# Editing a nanobody against a Cronobacter DUF2384 domain-containing protein

Target, the DUF2384 domain-containing protein from Cronobacter (possibly one domain of it): MKRAGQSSEPAHAVPLQARNRERLDALRQTVLDESRWLSAGEVSLAAGAALKNPSATANRWKQAGKVFALPVNGKDRYPAWAFDEGGQPLPSLKSILALFREKTPWTIALWFHSPNAWLGGEKPKDRLKADPQAVLDAAKAEAEGPMHG

Starting nanobody, numbered sequentially along the chain: DVQLVESGGGLVQPGGSLRLSCAASGRTVSDYIMGWFRQAPGKAREFVVAISPEDVIADAVSLEGRFTISRDNAKNTVYLQINSLRPEDTAVYYCASTDRRSGLYLDRVDYWDYWGQGTLVTVSS

Predicted complex (target, then binder):
């Protein structure tokens, strides 16, 4: 119940915008804490790519929709769970990201880091390698599901 | 036989800066991935920053870029510059090296083959 515009107890009220910002910051910090977020150089090194232009590999994959980047402090960061042991993007990720082209990078990151009912309460990032089809199906449900807006 | 010896720890005030050193013997610091970890009281050892032979920098994004690694190949020494020190940066700081070449698992302690003894950094509150 919002009390900001009512004769509520002002000394105990926190403005709605301040509470929502605090919750968003906490959710974002959880995302940053729960995964390893690689620089473009780390992505290139993991892939065994020539490092003459160390950001080129990650940028190419991002532009091709094979991975997504989370902007952190003005730099693109890539989640380690998006890559196989050889440093290549997981094959299923492109199809999943295509369903999310209208979402911001933070919305995508939060979806992958949130318990998902279609996955029995498991987080999509944790299920992606073992059962990529299940994660794709959960992403389809997210893209089609509740009312937009 | 690889040895890594950290130095430069001590007591510092919040907002200050500190430079840690890691003198290596038994391997050339420019030929291997070199890194820094830290362990606060009661917490797991956590990855801070690393540098590869190709000068690729790996960092922990949650540490907000306040930690900078560099090396001096002539002295066979790796450095950690810590800026804008906060009380939560209080920890034992460890230098480490790995024979591995991939940057994908640098946050895993078991990925690293050689460790120094650590140097204590205390940030007063």
């Amino acid at each position: 119940m919002k009390r900001a515009g009512q004769s509520s107890e002002p000394a105990h009220a926190v403005p709605l915008q301040a509470r929502n910002r605090e919750r968003l910051d906490a959710l974002r910090q959880t995302v940053l804490d729960e995964s390893r977020w690689l620089s473009a150089g780390e992505v290139s090194l993991a892939a065994g790519a020539a490092l003459k232009n160390p950001s080129a590999t990650a940028n190419r994959w991002k532009q091709a929709g094979k991975v997504f980047a989370l902007p952190v402090n003005g730099k693109d960061r890539y989640p380690a769970w998006a890559f196989d042991e050889g440093g290549q993007p997981l094959p299923s990720l492109k199809s999943i990201l295509a369903l999310f082209r209208e979402k911001t990078p933070w919305t995508i990151a939060l979806w992958f880091h949130s318990p998902n009912a279609w996955l029995g309460g498991e987080k999509p990032k944790d299920r992606l390698k073992a059962d990529p089809q299940a994660v794709l199906d959960a992403a389809k449900a997210e893209a089609e599901g509740p009312m937009h807006g | 036989d690889v040895q890594l010896v950290e130095s430069g720890g001590g007591l510092v005030q919040p907002g200050g800066s500190l430079r840690l050193s890691c003198a290596a013997s038994g391997r050339t610091v420019s030929d291997y991935i070199m890194g820094w970890f830290r362990q606060a009281p009661g917490k797991a050892r956590e990855f801070v920053v690393a540098i590869s032979p190709e000068d690729v920098i790996a960092d922990a994004v949650s540490l907000e870029g306040r930690f900078t690694i560099s090396r001096d190949n002539a002295k066979n020494t790796v450095y950690l510059q810590i800026n804008s020190l906060r009380p939560e940066d209080t920890a034992v700081y460890y230098c480490a090296s790995t024979d591995r070449r991939s940057g994908l698992y640098l946050d895993r302690v078991d990925y690293w083959d050689y460790w120094g003894q650590g140097t204590l950094v205390t940030v007063s509150s």

All structures and binding outcomes here are computed predictions, with no affinity measurements behind them.

## 1. L106V

With L106V, predicted binding was essentially unchanged, and the starting design remained the reference. Leu106, in the binder's CDR3, only grazed Arg36 in a target loop, and valine did the same. Shortening a hydrophobic side chain with so little contact apparently mattered little.

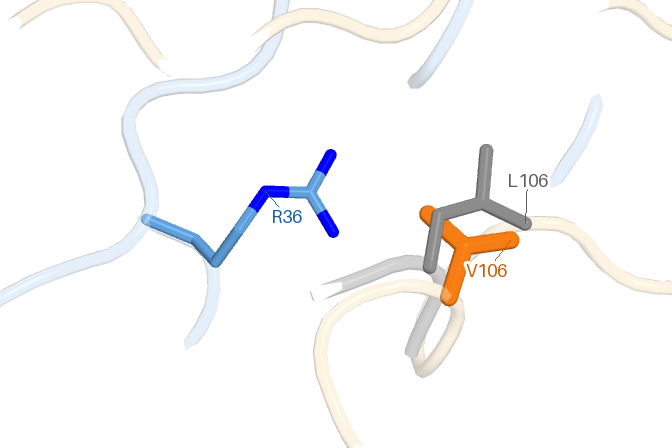
L106V beside target Arg36, with the old side chain in gray, the new one in orange and the target in blue. Here and below, any dashes link polar atoms that lie close in one sampled model; the discussion ignores those that don't recur across predictions.

## 2. E54M, I57T, R101L, D107T

Together, E54M, I57T, R101L and D107T gave a large predicted loss. In CDR2, Glu54 had rested against target Leu51, and Ile57 had brushed target Ser39 and Glu42. In CDR3, Arg101 had skimmed target Leu45, while Asp107 had formed a salt bridge with target Arg36.

The candidate could not be placed reliably on the target. Threonine cannot replace aspartate's charge, a plausible cause, although the edits were not separated.

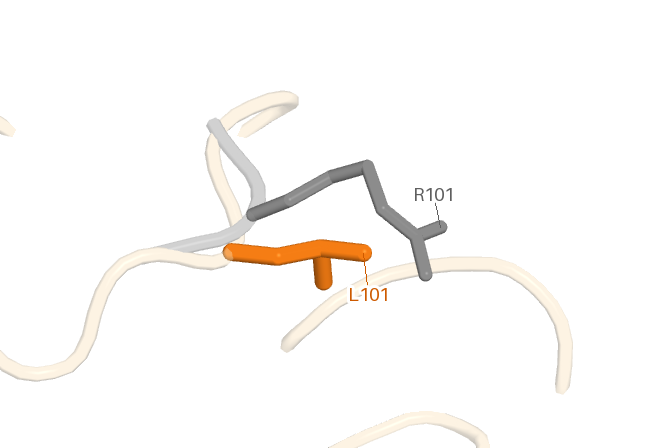
R101L laid onto the reference pose, with no target residue close enough to draw.

## 3. S102M

S102M was computed to be favorable, and this candidate became the reference. Ser102 in CDR3 had made only marginal contact with target Ala46. Methionine reached the neighboring Leu45 on the same helix, and binder Ser62 gained a hydrogen bond to target Asp33. A long, flexible, nonpolar side chain probably covered the leucine in a way that serine could not.

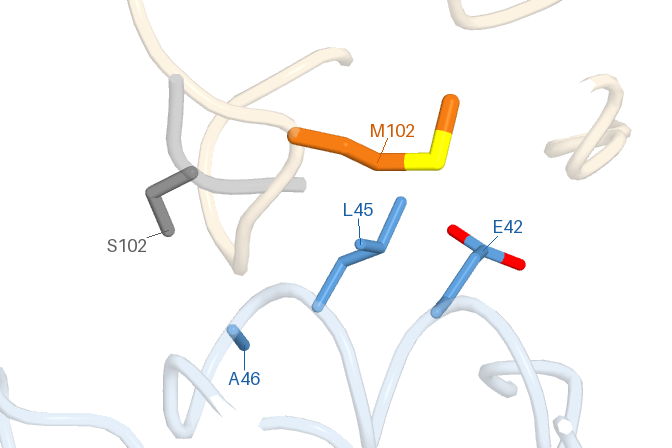
S102M with target Glu42, Leu45 and Ala46.

## 4. D107S

Predicted binding was sharply reduced by D107S. Asp107 had lain against target Arg36 in the reference, and with serine no dependable binding pose emerged. As a lone edit, this showed that the position mattered. Serine is shorter and neutral, so it likely gave up both reach and attraction to the positively charged arginine.

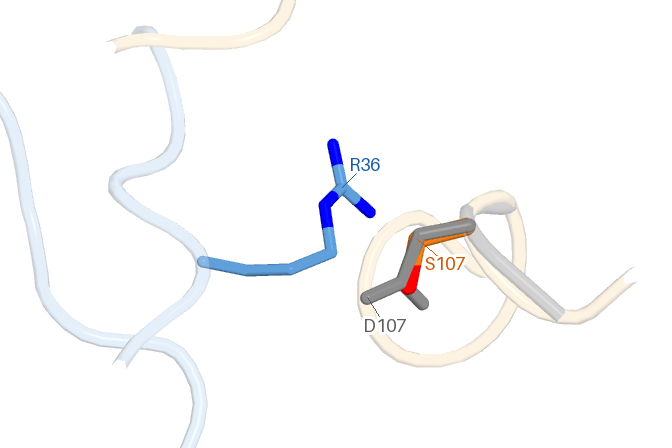
D107S laid onto the reference pose, next to target Arg36.

## 5. S52D, R101L, Y105F

The combination of S52D, R101L and Y105F was computed to be strongly unfavorable. Binder Ser52 had sat at the fringe of target Leu45, Arg101 had hydrogen-bonded to the backbone of target Ala46, and Tyr105 had lightly touched target Arg36 and Glu85.

The new complex was too uncertain to interpret. Placing a charge near a leucine or removing arginine's hydrogen-bonding group could have hurt, as could losing the tyrosine hydroxyl.

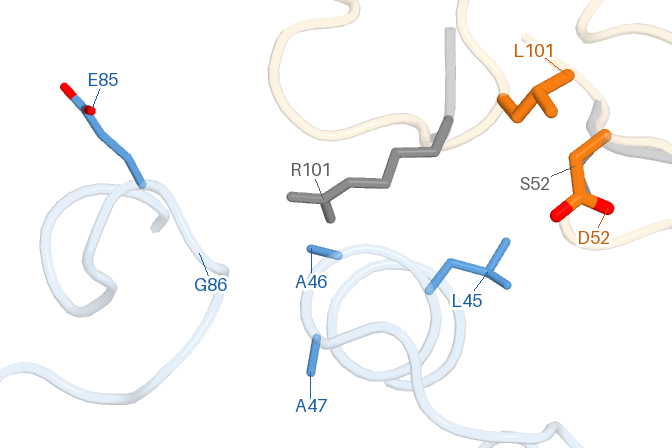
R101L and S52D laid onto the reference pose, near target Leu45, Ala46 and Glu85.

## 6. T28P, R101K, L106P, W112Y

T28P, R101K, L106P and W112Y produced a predicted gain, and all were carried into the new reference. Binder positions 28 (CDR1) and 112 (CDR3) had no persistent target contact before or after. Lys101 gave up arginine's hydrogen bond to target Ala46, so that bond was evidently dispensable. Pro106 grazed target Arg36 and Glu42.

The added contacts came from unedited binder residues: Asp59 made a backbone hydrogen bond to target Arg36, and Tyr105 settled against target Arg36 and Ala80. Proline restricts the backbone and may have helped position the neighboring tyrosine, but no single edit could be credited.

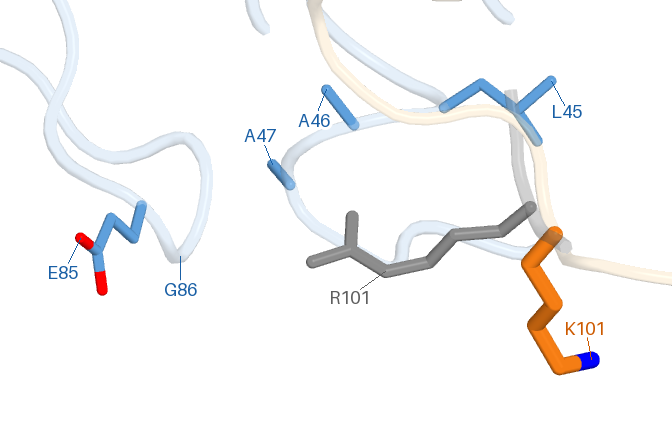
R101K near target Leu45, Ala46 and Glu85.

## 7. Y32L, I33T, D110N

Predicted binding improved with Y32L, I33T and D110N, making this candidate the reference. Binder positions 32 and 33 in CDR1 and 110 in CDR3 made no lasting contact with the target in either form, so contacts did not explain the gain. An indirect effect on loop shape or overall charge was possible.

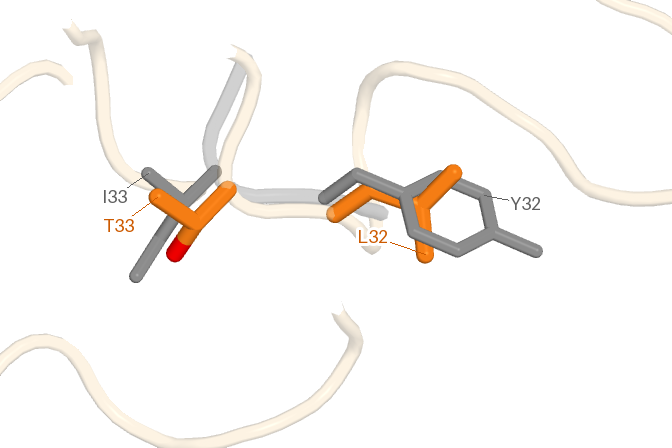
Y32L and I33T, with no target residue near enough to be drawn.

## 8. G103Q

G103Q brought a large predicted loss. Gly103 in CDR3 had just brushed target Ala46, and glutamine found no stable contact. Its binder neighbors also suffered: Leu104 came away from target Phe83, and Tyr105 from target Arg36. Glycine takes little space and allows backbone angles that other residues resist, so the loop probably needed it to seat those side chains.

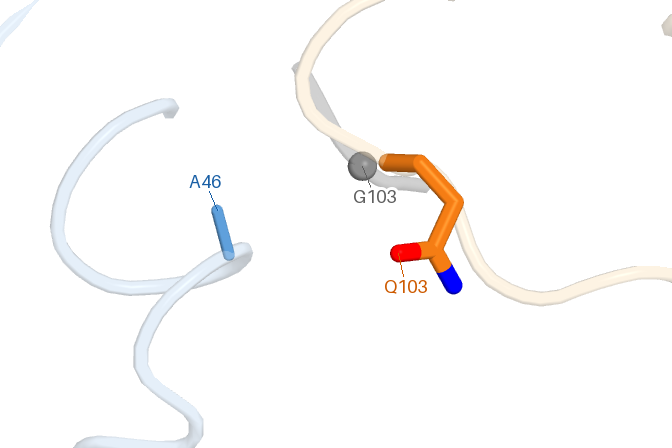
G103Q beside target Ala46.

## 9. L32Y, P53K, K101R, M102F

For L32Y, P53K, K101R and M102F together, predicted binding was greatly reduced. Binder positions 32 and 53 stayed clear of the target. Lys101 had by now been skimming target Leu45 and Gly48, whereas arginine hydrogen-bonded to the backbone of Leu45 and Ala46. Phe102 lay against target Leu45, as methionine had.

These contacts did not account for the loss. Removing the CDR2 proline or reverting position 32 might have altered the loops, and added hydrogen bonds did not guarantee a better prediction.

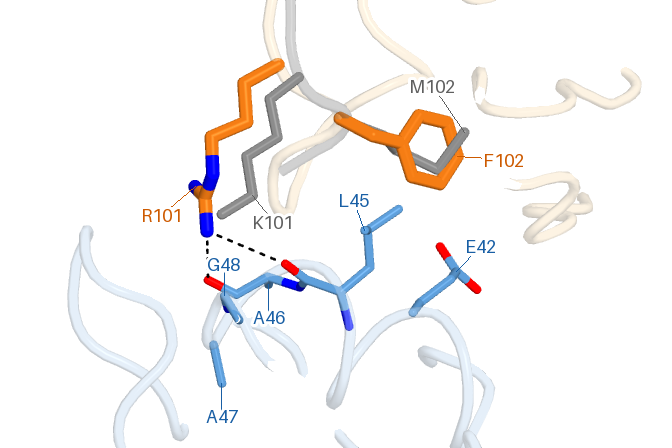
K101R and M102F near target Glu42, Leu45, Ala46 and Gly48.

## 10. Y105D

Y105D was computed to be unfavorable. The ring of binder Tyr105 had rested against target Arg36 and Ala80. Aspartate kept only a glancing contact with Arg36, and closer contact between binder Pro106 and that arginine did not compensate. An acid might seem a natural partner for arginine, but this position apparently benefited more from a broad aromatic surface.

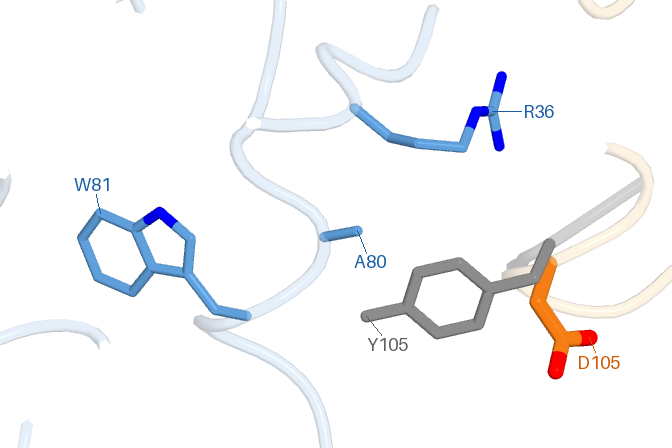
Y105D with target Arg36, Ala80 and Trp81.

## 11. M102S

Reverting to serine with M102S caused a large predicted loss. Met102 had covered target Leu45, while serine held no consistent contact. The effect spread: binder Asp59 lost its backbone hydrogen bond to target Arg36, binder Val61 left target Trp37, and binder Leu104 left target Phe83. Alongside candidate 3, this suggested that methionine helped hold the wider interface in place.

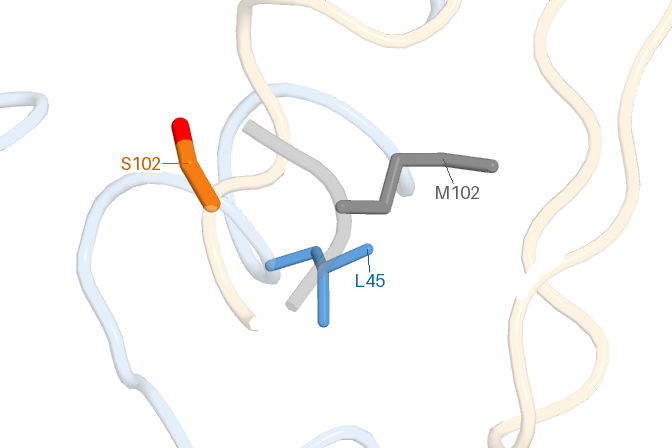
M102S beside target Leu45.

## 12. D31T, M102L, L104T, P106L

The candidate carrying D31T, M102L, L104T and P106L was computed to be highly unfavorable. Binder position 31 remained out of contact. Leu102 failed to keep methionine's hold on target Leu45, and Leu106 only grazed target Glu42.

Leu104 had nestled against target Ala46 and Phe83 and made a backbone hydrogen bond to Arg36. Threonine met target Leu38 instead, and binder Tyr105 lost its packing against Arg36 and Ala80. Binder Asp59 moved away from the like charge of target Glu42, but the disrupted CDR3 packing probably outweighed any relief.

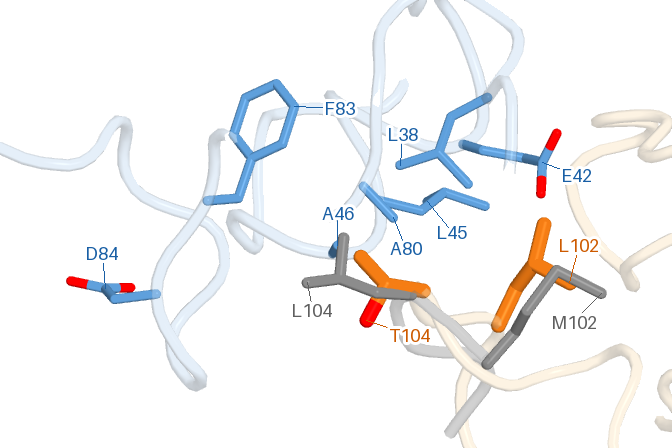
L104T and M102L among target Leu38, Leu45, Ala46 and Phe83.

## 13. I57R, A58Q, K101S, M102W

A large predicted loss followed I57R, A58Q, K101S and M102W. Binder Ala58 had fitted against target Glu42 and Met102 against target Leu45, while Ile57 and Lys101 had made only light contacts. No trustworthy pose was obtained. Larger side chains at 57, 58 and 102 may have crowded the target helix, though their separate effects were unknown.

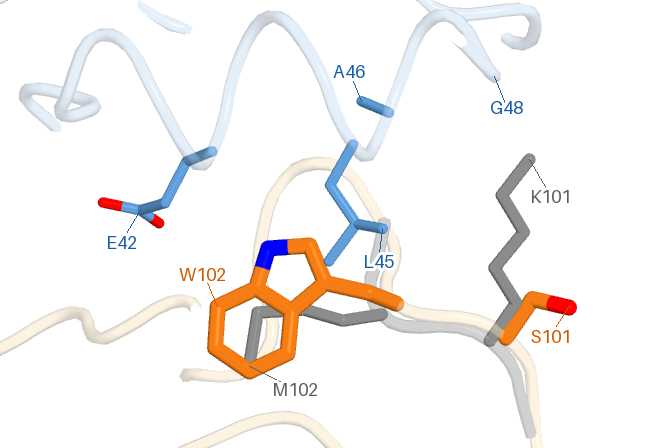
M102W and K101S laid onto the reference pose, near target Glu42, Leu45, Ala46 and Gly48.

## 14. A58D, K101L, P106R

Predicted binding was much reduced with A58D, K101L and P106R, and the binder's placement became uncertain. Ala58 had sat against target Glu42, Lys101 at the edge of target Leu45 and Gly48, and Pro106 at the edge of target Arg36 and Glu42. In that arrangement, Asp58 would face another acid and Arg106 would lie near another arginine. Charge repulsion was therefore a reasonable but untested explanation.

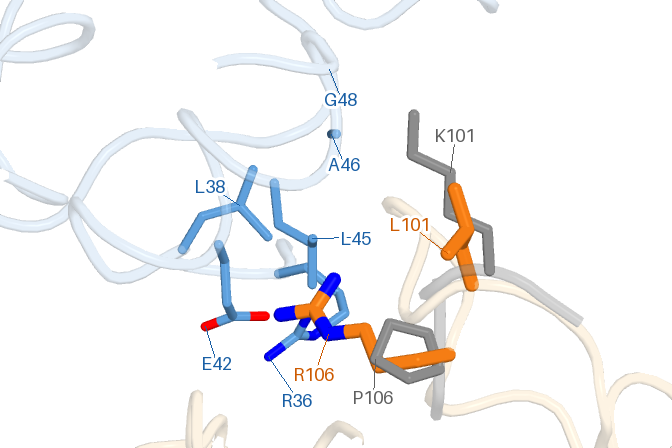
K101L and P106R laid onto the reference pose, near target Arg36, Glu42 and Leu45.

## 15. K101R, M102D, P106L, D107N

K101R, M102D, P106L and D107N were computed to be very unfavorable as a set. Binder positions 101 and 106 still touched the target only lightly, while Asp102 lost methionine's contact with target Leu45. Asn107 stayed against target Arg36, but with a neutral hydrogen bond replacing the salt bridge.

Binder Val61 gained contact with target Val72, and binder Asp59 drew away from target Glu42. However, Asp59 also lost its backbone bond to Arg36, and binder Leu104 left target Phe83. Those losses echoed M102S, making position 102 a suspect alongside the missing charge at 107.

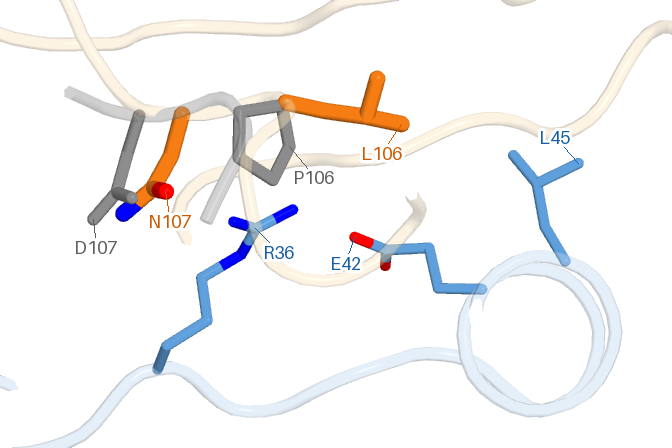
D107N and P106L with target Arg36, Glu42 and Leu45.

## 16. A58D, K101D, L104V, D107F

The edits A58D, K101D, L104V and D107F led to a large predicted loss, with no credible pose. Lys101 had been peripheral, but Ala58 had contacted target Glu42, Leu104 had reached target Ala46 and Phe83, and Asp107 had paired with target Arg36. Putting an acid beside Glu42, shortening the leucine and removing the salt bridge could each have contributed.

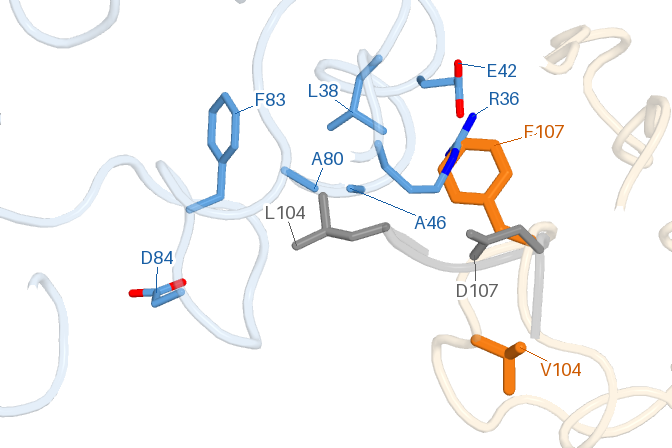
L104V and D107F laid onto the reference pose, near target Arg36, Ala46 and Phe83.

## 17. A58G, M102I, L104N

With A58G, M102I and L104N, predicted binding was heavily reduced. Gly58, lacking alanine's methyl group, kept only faint contact with target Glu42. Ile102 still lay against target Leu45. Asn104 merely brushed target Arg36, Leu38 and Ala46, losing leucine's backbone hydrogen bond and its contact with Phe83.

Binder Tyr105 also left target Ala80, and binder Asp59 no longer sat near Glu42. A polar amide probably suited the nonpolar patch around Phe83 poorly, though that edit was not isolated.

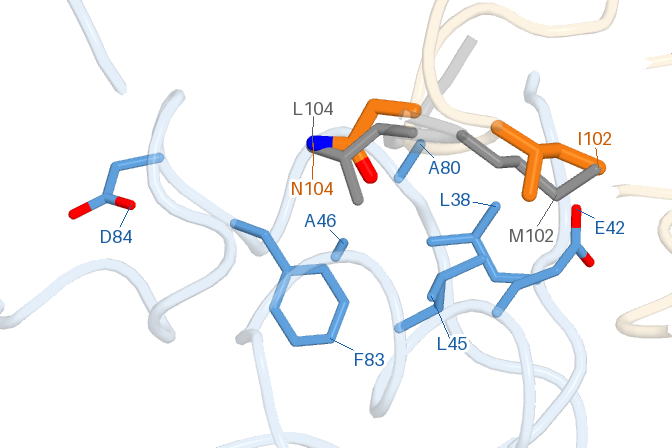
L104N and M102I among target Leu38, Leu45, Ala46 and Phe83.

## The final design and what the target wants

Candidate 7 was the best overall, with a confidently modelled interface and a large predicted gain over the start. It carried T28P, Y32L, I33T, R101K, S102M, L106P, D110N and W112Y.

Final nanobody: DVQLVESGGGLVQPGGSLRLSCAASGRPVSDLTMGWFRQAPGKAREFVVAISPEDVIADAVSLEGRFTISRDNAKNTVYLQINSLRPEDTAVYYCASTDRKMGLYPDRVNYYDYWGQGTLVTVSS

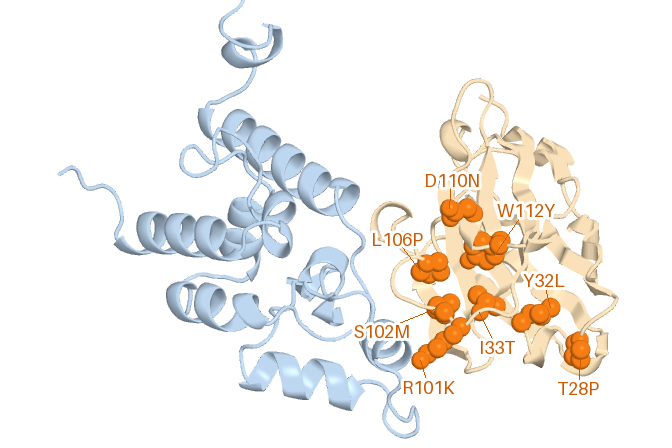
The final complex, with the target in pale blue, the binder in pale orange and side chains that differ from the start as orange spheres.

The predictions favored a CDR3 with methionine at 102 against target Leu45, glycine at 103, an aromatic tyrosine at 105 against target Arg36 and Ala80, and aspartate at 107 paired with Arg36. Single edits supported each of these choices. Nonpolar Leu104, against target Ala46 and Phe83, also appeared important, although it was only changed in combinations. Other hydrophobic residues at 102 likewise appeared only in combinations, all of them predicted losses.

The rest of the modelled interface came from CDR2 and the adjoining framework. Binder Glu54 lay against target Leu45 and Leu51, Val56 against Gly41, Glu42 and Leu45, and the small Ala58 against Glu42. Binder Asp59 formed a salt bridge with target Arg77 and a backbone hydrogen bond to Arg36, despite sitting near the acidic Glu42. Binder Val61 contacted target Leu32, Trp37 and Arg77. None of these positions was tested alone.

The predictions argued against small polar residues at 102, a bulky side chain at 103, trading the ring at 105 for an acid, and removing the charge at 107. More tentatively, they disfavored acidic or larger residues at 58 and shorter or polar ones at 104. Overall, they favored nonpolar cover for target Leu45 and Phe83, with both an aromatic ring and an acid meeting Arg36.